User: I want to learn what makes a nanobody better against one target, human-type acylphosphatase, a small enzyme that hydrolyses acyl phosphates. The sequence may be one domain of it.
The target: MAEQPLARLHGIVSGRVQGVGFRMFVRARARSLGLSGWVRNQEDGRSVELVAEGPRDRLDRLRALCAMGPPGALVDDVEWEWQEPTRALMSFEIRR
The starting nanobody: EVQLLESGGGLVQPGGSLRLSCAASGRISSSDSMAWFRQAPGKERELVSEIFRNGKTYYADSVKGRFTISRDNSKNTLYLQMNSLKPEDTAVYYCNALRLGIFAQDDYWGQGTLVTVSS
Where does the nanobody sit?

Model: Structures and binding effects here are all computed, not measured in a laboratory. Residues are numbered sequentially along each chain.

The modelled site is a helical face of the target plus its N-terminal loop. It has a charged part (Arg56, Asp57, Arg58, Asp60, Arg61), a greasier part (Ala64, Leu65, Ala67, Met68), and the nearby Ser32 and Leu33. On the nanobody, Glu50 in CDR2 forms a salt bridge with the target's Arg61, while Ser33 in CDR1 and Asn96 in CDR3 hydrogen-bond to it. Phe52 and Tyr58, both CDR2, cover the greasy part. CDR3 lies along Ser32 and Leu33. Framework residues help too: Arg45 pairs with Asp57, Glu44 pairs with Arg56, and Trp109 and Tyr94 rest on Met1.

User: Take Glu50→Leu + Asn54→Arg in CDR2, with Leu98→Asn + Ala104→Ser in CDR3. What happens?

Model: In the parent, Glu50 holds its salt bridge with Arg61, Leu98 packs against the same arginine, and Asn54 and Ala104 only graze Met68 and Ser32. The variant shows a large predicted loss, and the model no longer places it reliably on the site. One likely factor is that leucine has no charge to pair with Arg61, but four changes came together and none can be blamed alone. The parent stays.

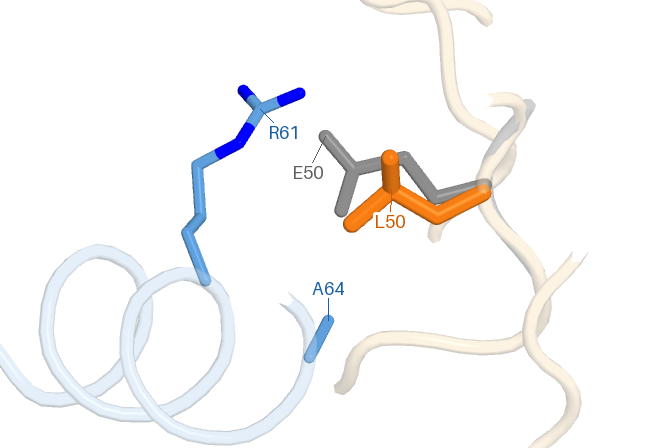
Glu50→Leu near the target's Arg61 and Ala64, with the variant laid onto the parent's pose; old side chain gray, new one orange, target residues blue. These views use one predicted model apiece and draw its polar contacts as dashes; only those that persist from model to model count as bonds in the text.

User: Now three CDR3 changes on that same parent: Leu98→Tyr + Phe103→Asp + Ala104→Thr.

Model: Leu98 packs on Arg61, Phe103 lightly meets the target's Arg31 and Ser32, and Ala104 has a slight contact with Ser32. Predicted binding is far weaker, again without a trustworthy placement. The contacts don't explain why: an aromatic ring near Arg61 and a negative charge near Arg31 both look reasonable on paper.

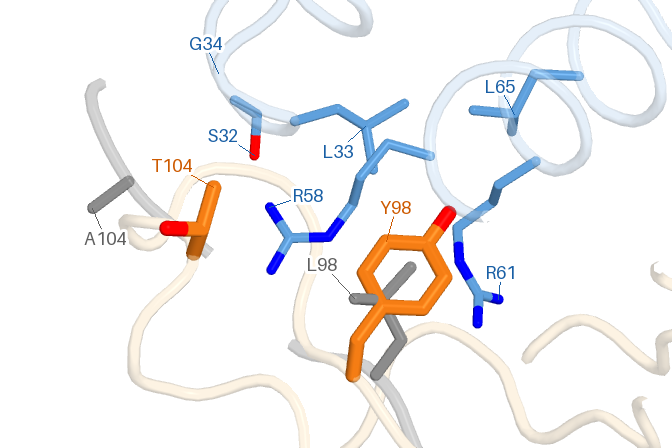
Leu98→Tyr and Ala104→Thr, shown with the target's Ser32, Leu33, Gly34, Arg58, Arg61 and Leu65.

User: And Lys56→Pro in CDR2 with Leu98→Asp + Ala104→Gln in CDR3?

Model: Lys56 packs on Met68, Leu98 on Arg61, and Ala104 makes only a minor contact with Ser32. This is another large predicted loss with no settled pose. Asp98 could in principle attract Arg61, so charge alone evidently isn't enough; proline's rigidity in CDR2 may also hurt, though the bundle doesn't separate the two.

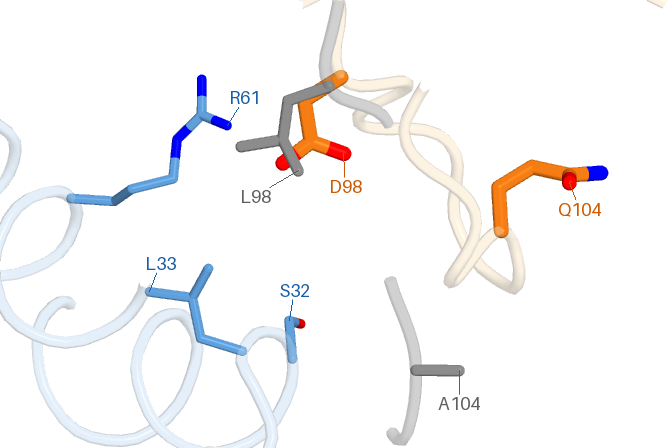
Leu98→Asp and Ala104→Gln near the target's Ser32, Leu33 and Arg61, with the variant laid onto the parent's pose.

User: What about a CDR2 pair, Glu50→Ile + Tyr58→His?

Model: Glu50 is the salt-bridge partner of Arg61, and Tyr58 lies against Ala64 and Ala67. The predicted loss is large, and the model finds no pose it can stand behind. Isoleucine, like leucine, cannot replace the lost charge, which probably matters; how much His58 adds is unknown.

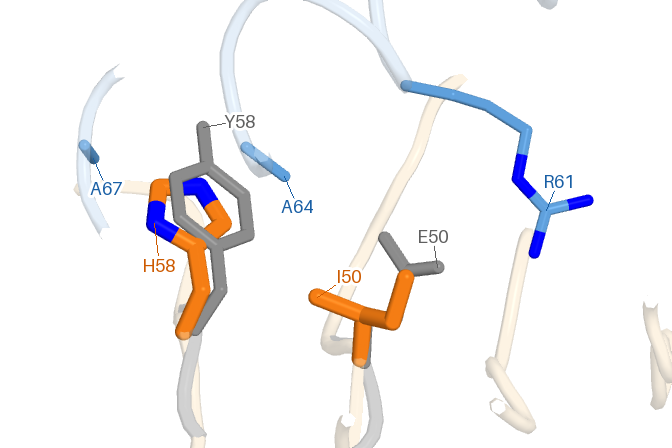
Tyr58→His and Glu50→Ile near the target's Arg61, Ala64 and Ala67, with the variant laid onto the parent's pose.

User: Try Ala104→Leu + Asp107→Met, both in CDR3.

Model: Both old residues have only marginal contacts, Ala104 with Ser32 and Asp107 with Arg58. Predicted binding is weaker, a plain loss rather than a collapse. Leu104 now lightly reaches Arg58 as well as Ser32, Met107 packs on Arg58, and Glu50 gains packing on Arg61. More contact, then, but no predicted benefit. Perhaps losing a negative charge near Arg58 costs more than methionine's packing returns.

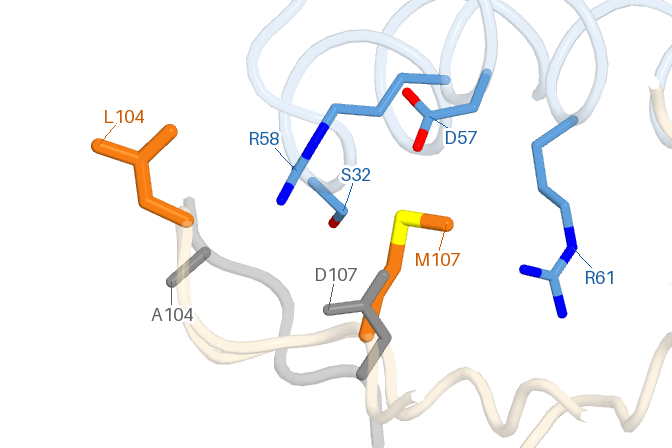
Asp107→Met and Ala104→Leu, with the target's Ser32, Asp57, Arg58 and Arg61.

User: Next, Ala104→Thr + Gln105→Tyr, still in CDR3.

Model: Ala104 scarcely meets Ser32. Gln105 packs on that serine and shares a backbone-to-backbone hydrogen bond with it. Here the prediction is a gain, and this variant becomes the parent. Thr104 still has only a slight contact, whereas Tyr105 trades its Ser32 contacts for packing on Leu33, Arg58 and Arg61. A broad aromatic ring suits that mix of greasy and positively charged neighbors, which is the likelier source of the gain, although the pair was not split.

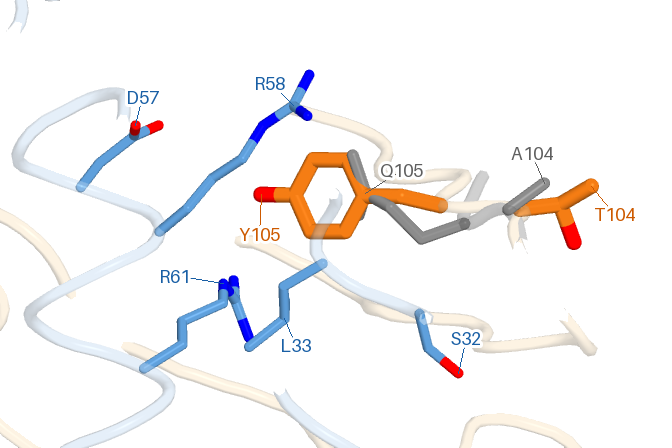
Gln105→Tyr and Ala104→Thr, with the target's Ser32, Leu33, Asp57, Arg58 and Arg61.

User: With Thr104 and Tyr105 in place, consider Ser29→Asp in CDR1 plus Leu98→Tyr + Phe103→Asp in CDR3.

Model: Ser29 has no lasting contact with the target, Leu98 packs on Arg61, and Phe103 lightly meets Arg31 and Ser32. Predicted binding is stronger, so all three changes carry forward. Yet the contact pattern is unchanged: Asp29 remains free, Tyr98 packs on Arg61, and Asp103 keeps the same slight contacts. A ring against a positive charge may help at 98. Notably, Tyr98, Asp103 and Thr104 did badly together when residue 105 was glutamine and residue 29 serine, so their value seems to depend on context.

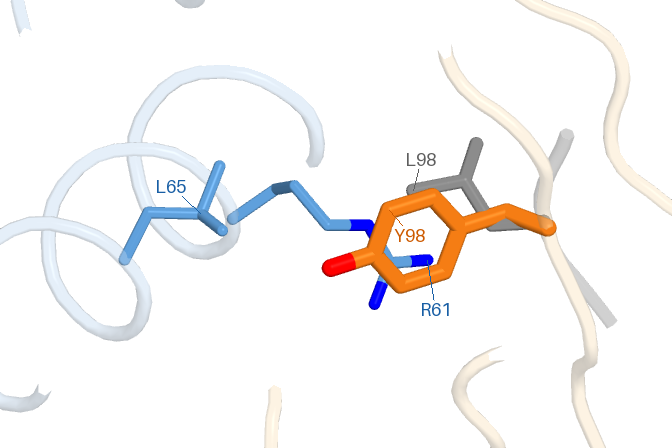
Leu98→Tyr beside the target's Arg61 and Leu65.

User: Now Ile28→Thr + Ser31→Leu + Ser33→Gly in CDR1, with Leu100→Phe in CDR3.

Model: In this parent, none of the three CDR1 residues has a steady target contact; Ser33 no longer keeps its starting bond to Arg61. Leu100 packs on the target's Ser32 and Leu33. The result is a predicted gain, and the variant becomes the parent. The new CDR1 residues still touch nothing steadily, but Phe100 keeps both old contacts and adds Arg29 and Leu65. Backbone hydrogen bonds from Arg45 to Gln4 and from Gly101 to Ser32 disappear. The larger, greasy ring probably helps, though the CDR1 changes could contribute indirectly.

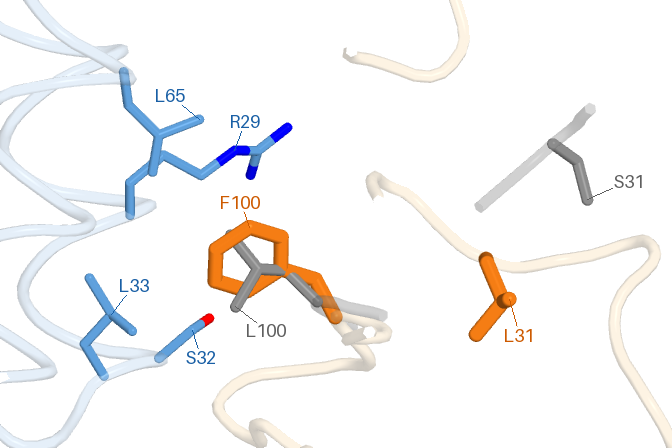
Leu100→Phe and Ser31→Leu, with the target's Arg29, Ser32, Leu33 and Leu65.

User: On this parent, try Lys56→Phe in CDR2 with Tyr98→Leu + Asp103→Ala + Tyr105→Trp in CDR3.

Model: Lys56 now has just a faint contact with Met68, and Asp103 a similar one with Ser32. Tyr98 packs on Arg61; Tyr105 packs on Leu33, Arg58 and Arg61 and also hydrogen-bonds to Arg61. The predicted loss is large. Phe56 gains packing on Ala67 and Met68, Leu98 still packs on Arg61, and Ala103 lightly meets Arg31 and Ser32. Trp105, however, keeps Leu33 and Arg58 but loses Arg61 altogether. That lost contact is a plausible cause, not an isolated one.

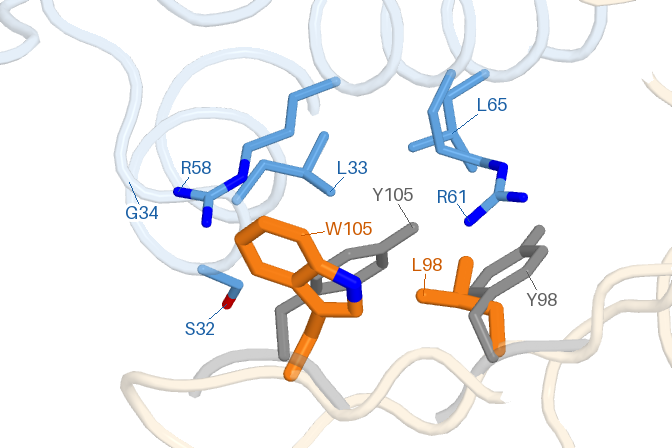
Tyr105→Trp and Tyr98→Leu, with the target's Ser32, Leu33, Gly34, Arg58, Arg61 and Leu65.

User: How about Asn54→His in CDR2, plus Tyr98→Trp + Gly101→Leu in CDR3?

Model: Asn54 is at the edge of Met68, Tyr98 packs on Arg61, and Gly101 sits lightly by Ser32. Predicted binding is weaker, by a plain margin, and the parent holds. His54 packs more fully on Met68, Trp98 still covers Arg61, and Leu101 has the same minor contact as glycine. Nothing in these contacts accounts for the loss.

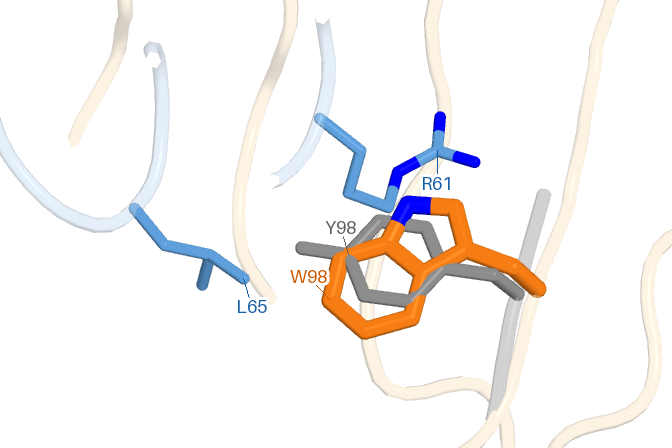
Tyr98→Trp beside the target's Arg61 and Leu65.

User: Four CDR3 changes next: Tyr98→His + Phe100→Tyr + Gly101→Asn + Tyr105→Asp.

Model: Tyr98 and Tyr105 both engage Arg61, Phe100 packs on Arg29, Ser32, Leu33 and Leu65, and Gly101 is only loosely near Ser32. The variant suffers a large predicted loss and has no dependable pose. Asp105 offers a charge but no ring to cover Leu33, one likely weakness among several possible ones.

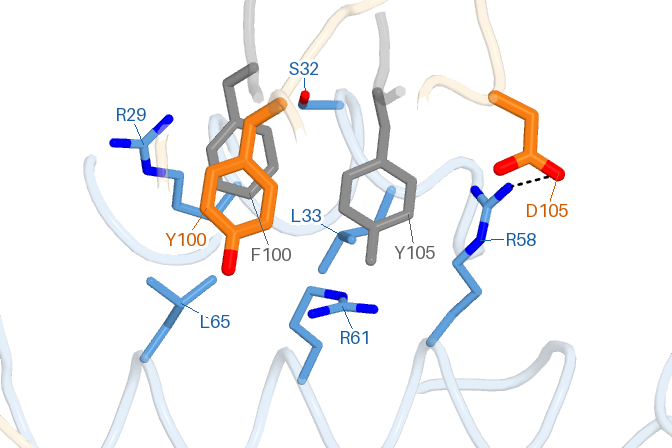
Phe100→Tyr and Tyr105→Asp, with the target's Arg29, Ser32, Leu33, Arg58, Arg61 and Leu65.

User: Then Ala35→Gln in CDR1 with Glu50→Trp + Tyr58→Val in CDR2.

Model: Ala35 makes slight contact with Arg61, Glu50 forms the salt bridge there, and Tyr58 packs on Ala64 and Ala67. Predicted binding drops sharply, and the modelled placement is unreliable. Tryptophan is large but uncharged, so the pairing with Arg61 is lost once more; the other two changes may add to the damage.

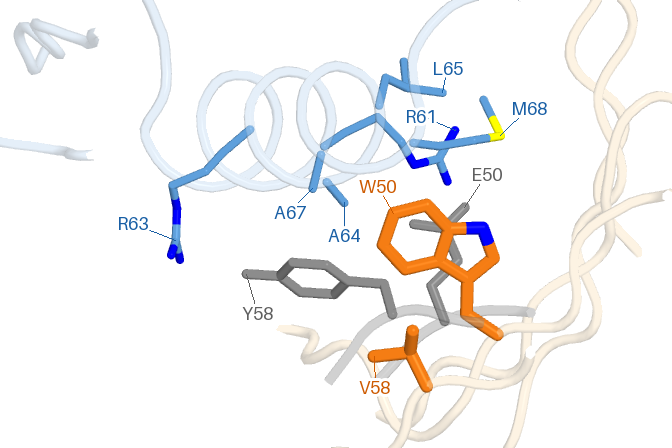
Glu50→Trp and Tyr58→Val, with the target's Arg61, Arg63, Ala64, Leu65, Ala67 and Met68.

User: What does Tyr58→Ser in CDR2 do alongside Asn96→Arg + Tyr98→Asn in CDR3?

Model: Tyr58 covers Ala64 and Ala67, Asn96 hydrogen-bonds to Arg61, and Tyr98 packs on that arginine. Again there is a large predicted loss, with no firm pose. Arg96 would bring a second positive charge toward Arg61, and that repulsion is a reasonable suspect, though the changes at 58 and 98 also remove aromatic rings.

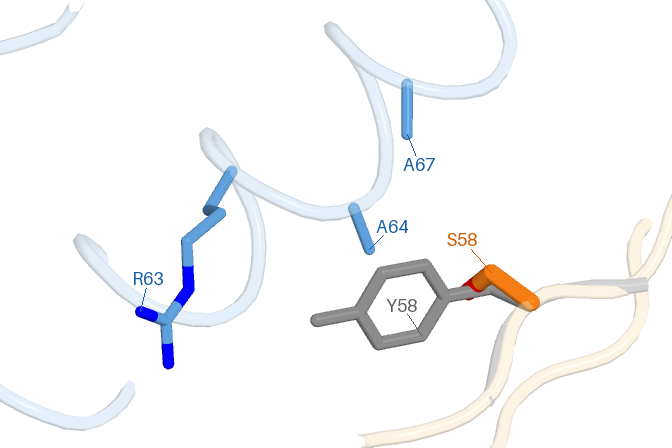
Tyr58→Ser near the target's Arg63, Ala64 and Ala67, with the variant laid onto the parent's pose.

User: And Tyr58→Phe in CDR2 with Tyr98→Asp + Asp103→Thr + Tyr105→Pro in CDR3?

Model: Tyr58 packs on the two alanines and Tyr98 on Arg61. Asp103 has its slight Ser32 contact, while Tyr105 spans Leu33, Arg58 and Arg61. The computed outcome is much weaker binding, without a credible pose. Phe58 keeps an aromatic ring, but 98 and 105 both lose theirs beside Arg61, which probably matters more.

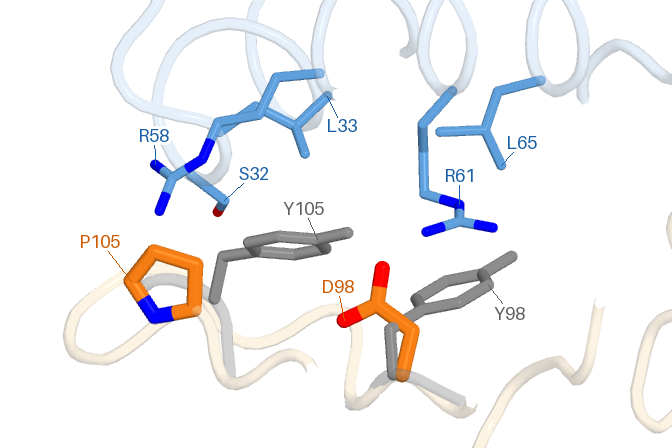
Tyr105→Pro and Tyr98→Asp near the target's Ser32, Leu33, Arg58, Arg61 and Leu65, with the variant laid onto the parent's pose.

User: Could charge do the work instead? Take Glu50→Ala in CDR2 with Asp103→Val + Tyr105→Glu in CDR3.

Model: Glu50 pairs with Arg61, Asp103 is marginal at Ser32, and Tyr105 packs on Leu33, Arg58 and Arg61 with a hydrogen bond to Arg61. The predicted loss is large, even though this variant does have a defined pose. Ala50 has no steady contact, and Val103 lightly meets Arg31 and Ser32. Glu105 forms salt bridges with Arg58 and Arg61, packs on Arg61, and shares a backbone hydrogen bond with Ser32. Glu44 also gains a salt bridge with Arg56. Those additions evidently don't make up for what is lost, perhaps including the ring's cover over Leu33.

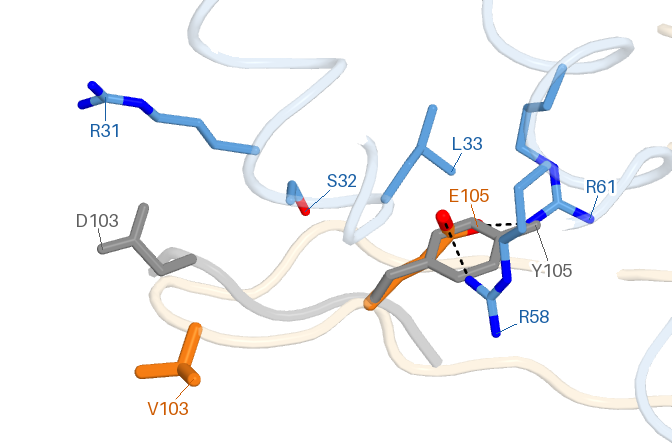
Tyr105→Glu and Asp103→Val, with the target's Arg31, Ser32, Leu33, Arg58 and Arg61.

User: Try leucines: Phe52→Leu + Tyr58→Leu in CDR2, Gly101→Leu in CDR3, plus Asp103→Ala.

Model: Phe52 packs on Ala64, Leu65 and Met68, and Tyr58 on Ala64 and Ala67; Gly101 and Asp103 are peripheral at Ser32. Predicted binding is far weaker. Leu52 keeps only Met68 and Leu58 only Ala64, while 101 and 103 still have just slight contacts. Lys56 gains a hydrogen bond to the backbone of Ala67, and Glu44 a salt bridge with Arg56. The likely problem is that leucine, smaller than either aromatic residue, covers less of the greasy patch.

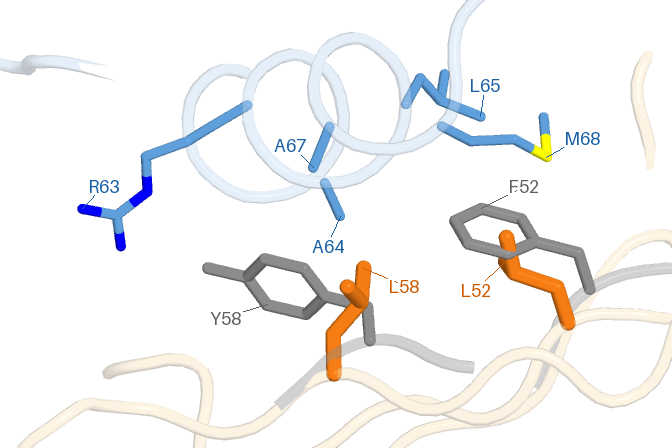
Tyr58→Leu and Phe52→Leu, with the target's Arg63, Ala64, Leu65, Ala67 and Met68.

User: And Phe52→Tyr in CDR2 with Asn96→Ser + Asp103→Tyr + Asp107→Tyr in CDR3?

Model: Phe52 covers Ala64, Leu65 and Met68, Asn96 hydrogen-bonds to Arg61, Asp103 is marginal, and Asp107 sits near the target's Asp57, a like charge. The predicted loss is large, and no pose can be relied on. Removing the Asp107 charge doesn't rescue the variant. Tyr52 would bring a polar hydroxyl to a greasy patch, a possible but unisolated cause.

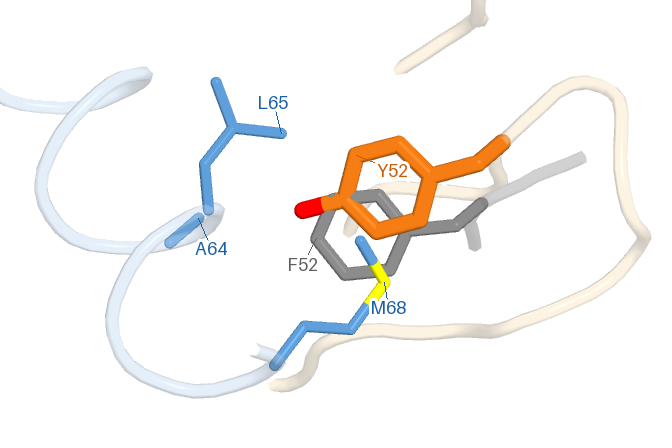
Phe52→Tyr, with the target's Ala64, Leu65 and Met68.

User: So which design comes out best?

Model: The parent carrying Ile28→Thr, Ser29→Asp, Ser31→Leu, Ser33→Gly, Leu98→Tyr, Leu100→Phe, Phe103→Asp, Ala104→Thr and Gln105→Tyr. Its predicted gain over the starting nanobody is large, and its modelled interface is confident. Whether it really binds is unknown.
The best design: EVQLLESGGGLVQPGGSLRLSCAASGRTDSLDGMAWFRQAPGKERELVSEIFRNGKTYYADSVKGRFTISRDNSKNTLYLQMNSLKPEDTAVYYCNAYRFGIDTYDDYWGQGTLVTVSS

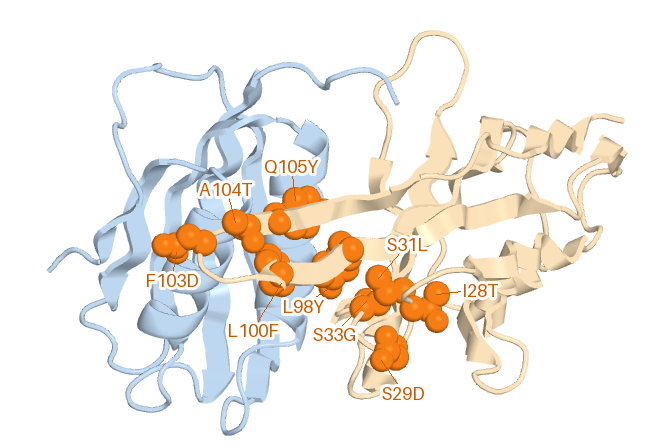
The whole final complex, target pale blue and nanobody pale orange, with side chains that differ from the start as orange spheres.

User: What does this target want from a binder?

Model: The predictions favor organizing the interface around the target's Arg61. Keep a negative charge at 50: Leu, Ile, Trp and Ala all appear in variants with large predicted losses, though always with other changes. Keep Asn96 as a hydrogen-bonding partner; Arg and Ser there also sit in losing bundles.

In CDR3, they favor Tyr105 across Leu33, Arg58 and Arg61, and Phe100 across Leu33 and Leu65. Trp, Asp, Pro and Glu at 105 all accompany large predicted losses, so neither a ring nor a charge alone is sufficient. Tyr98 fits beside Arg61, but only in the right context: it fails in the starting background and succeeds once Tyr105 is present, alongside Asp29.

For the greasy patch, keep Phe52 and Tyr58. Smaller or more polar replacements coincide with losses, and even Phe58 fails within a heavily changed bundle. The framework contacts from Arg45 to Asp57 and from Trp109 to Met1 are worth preserving, though neither residue was varied.

Avoid swapping several anchors at once, placing positive charge beside Arg61, or counting contacts as proof of improvement: some variants gain contacts and are still predicted to bind less well. The CDR1 changes travel with the gains but touch nothing steadily, so their own value remains unresolved.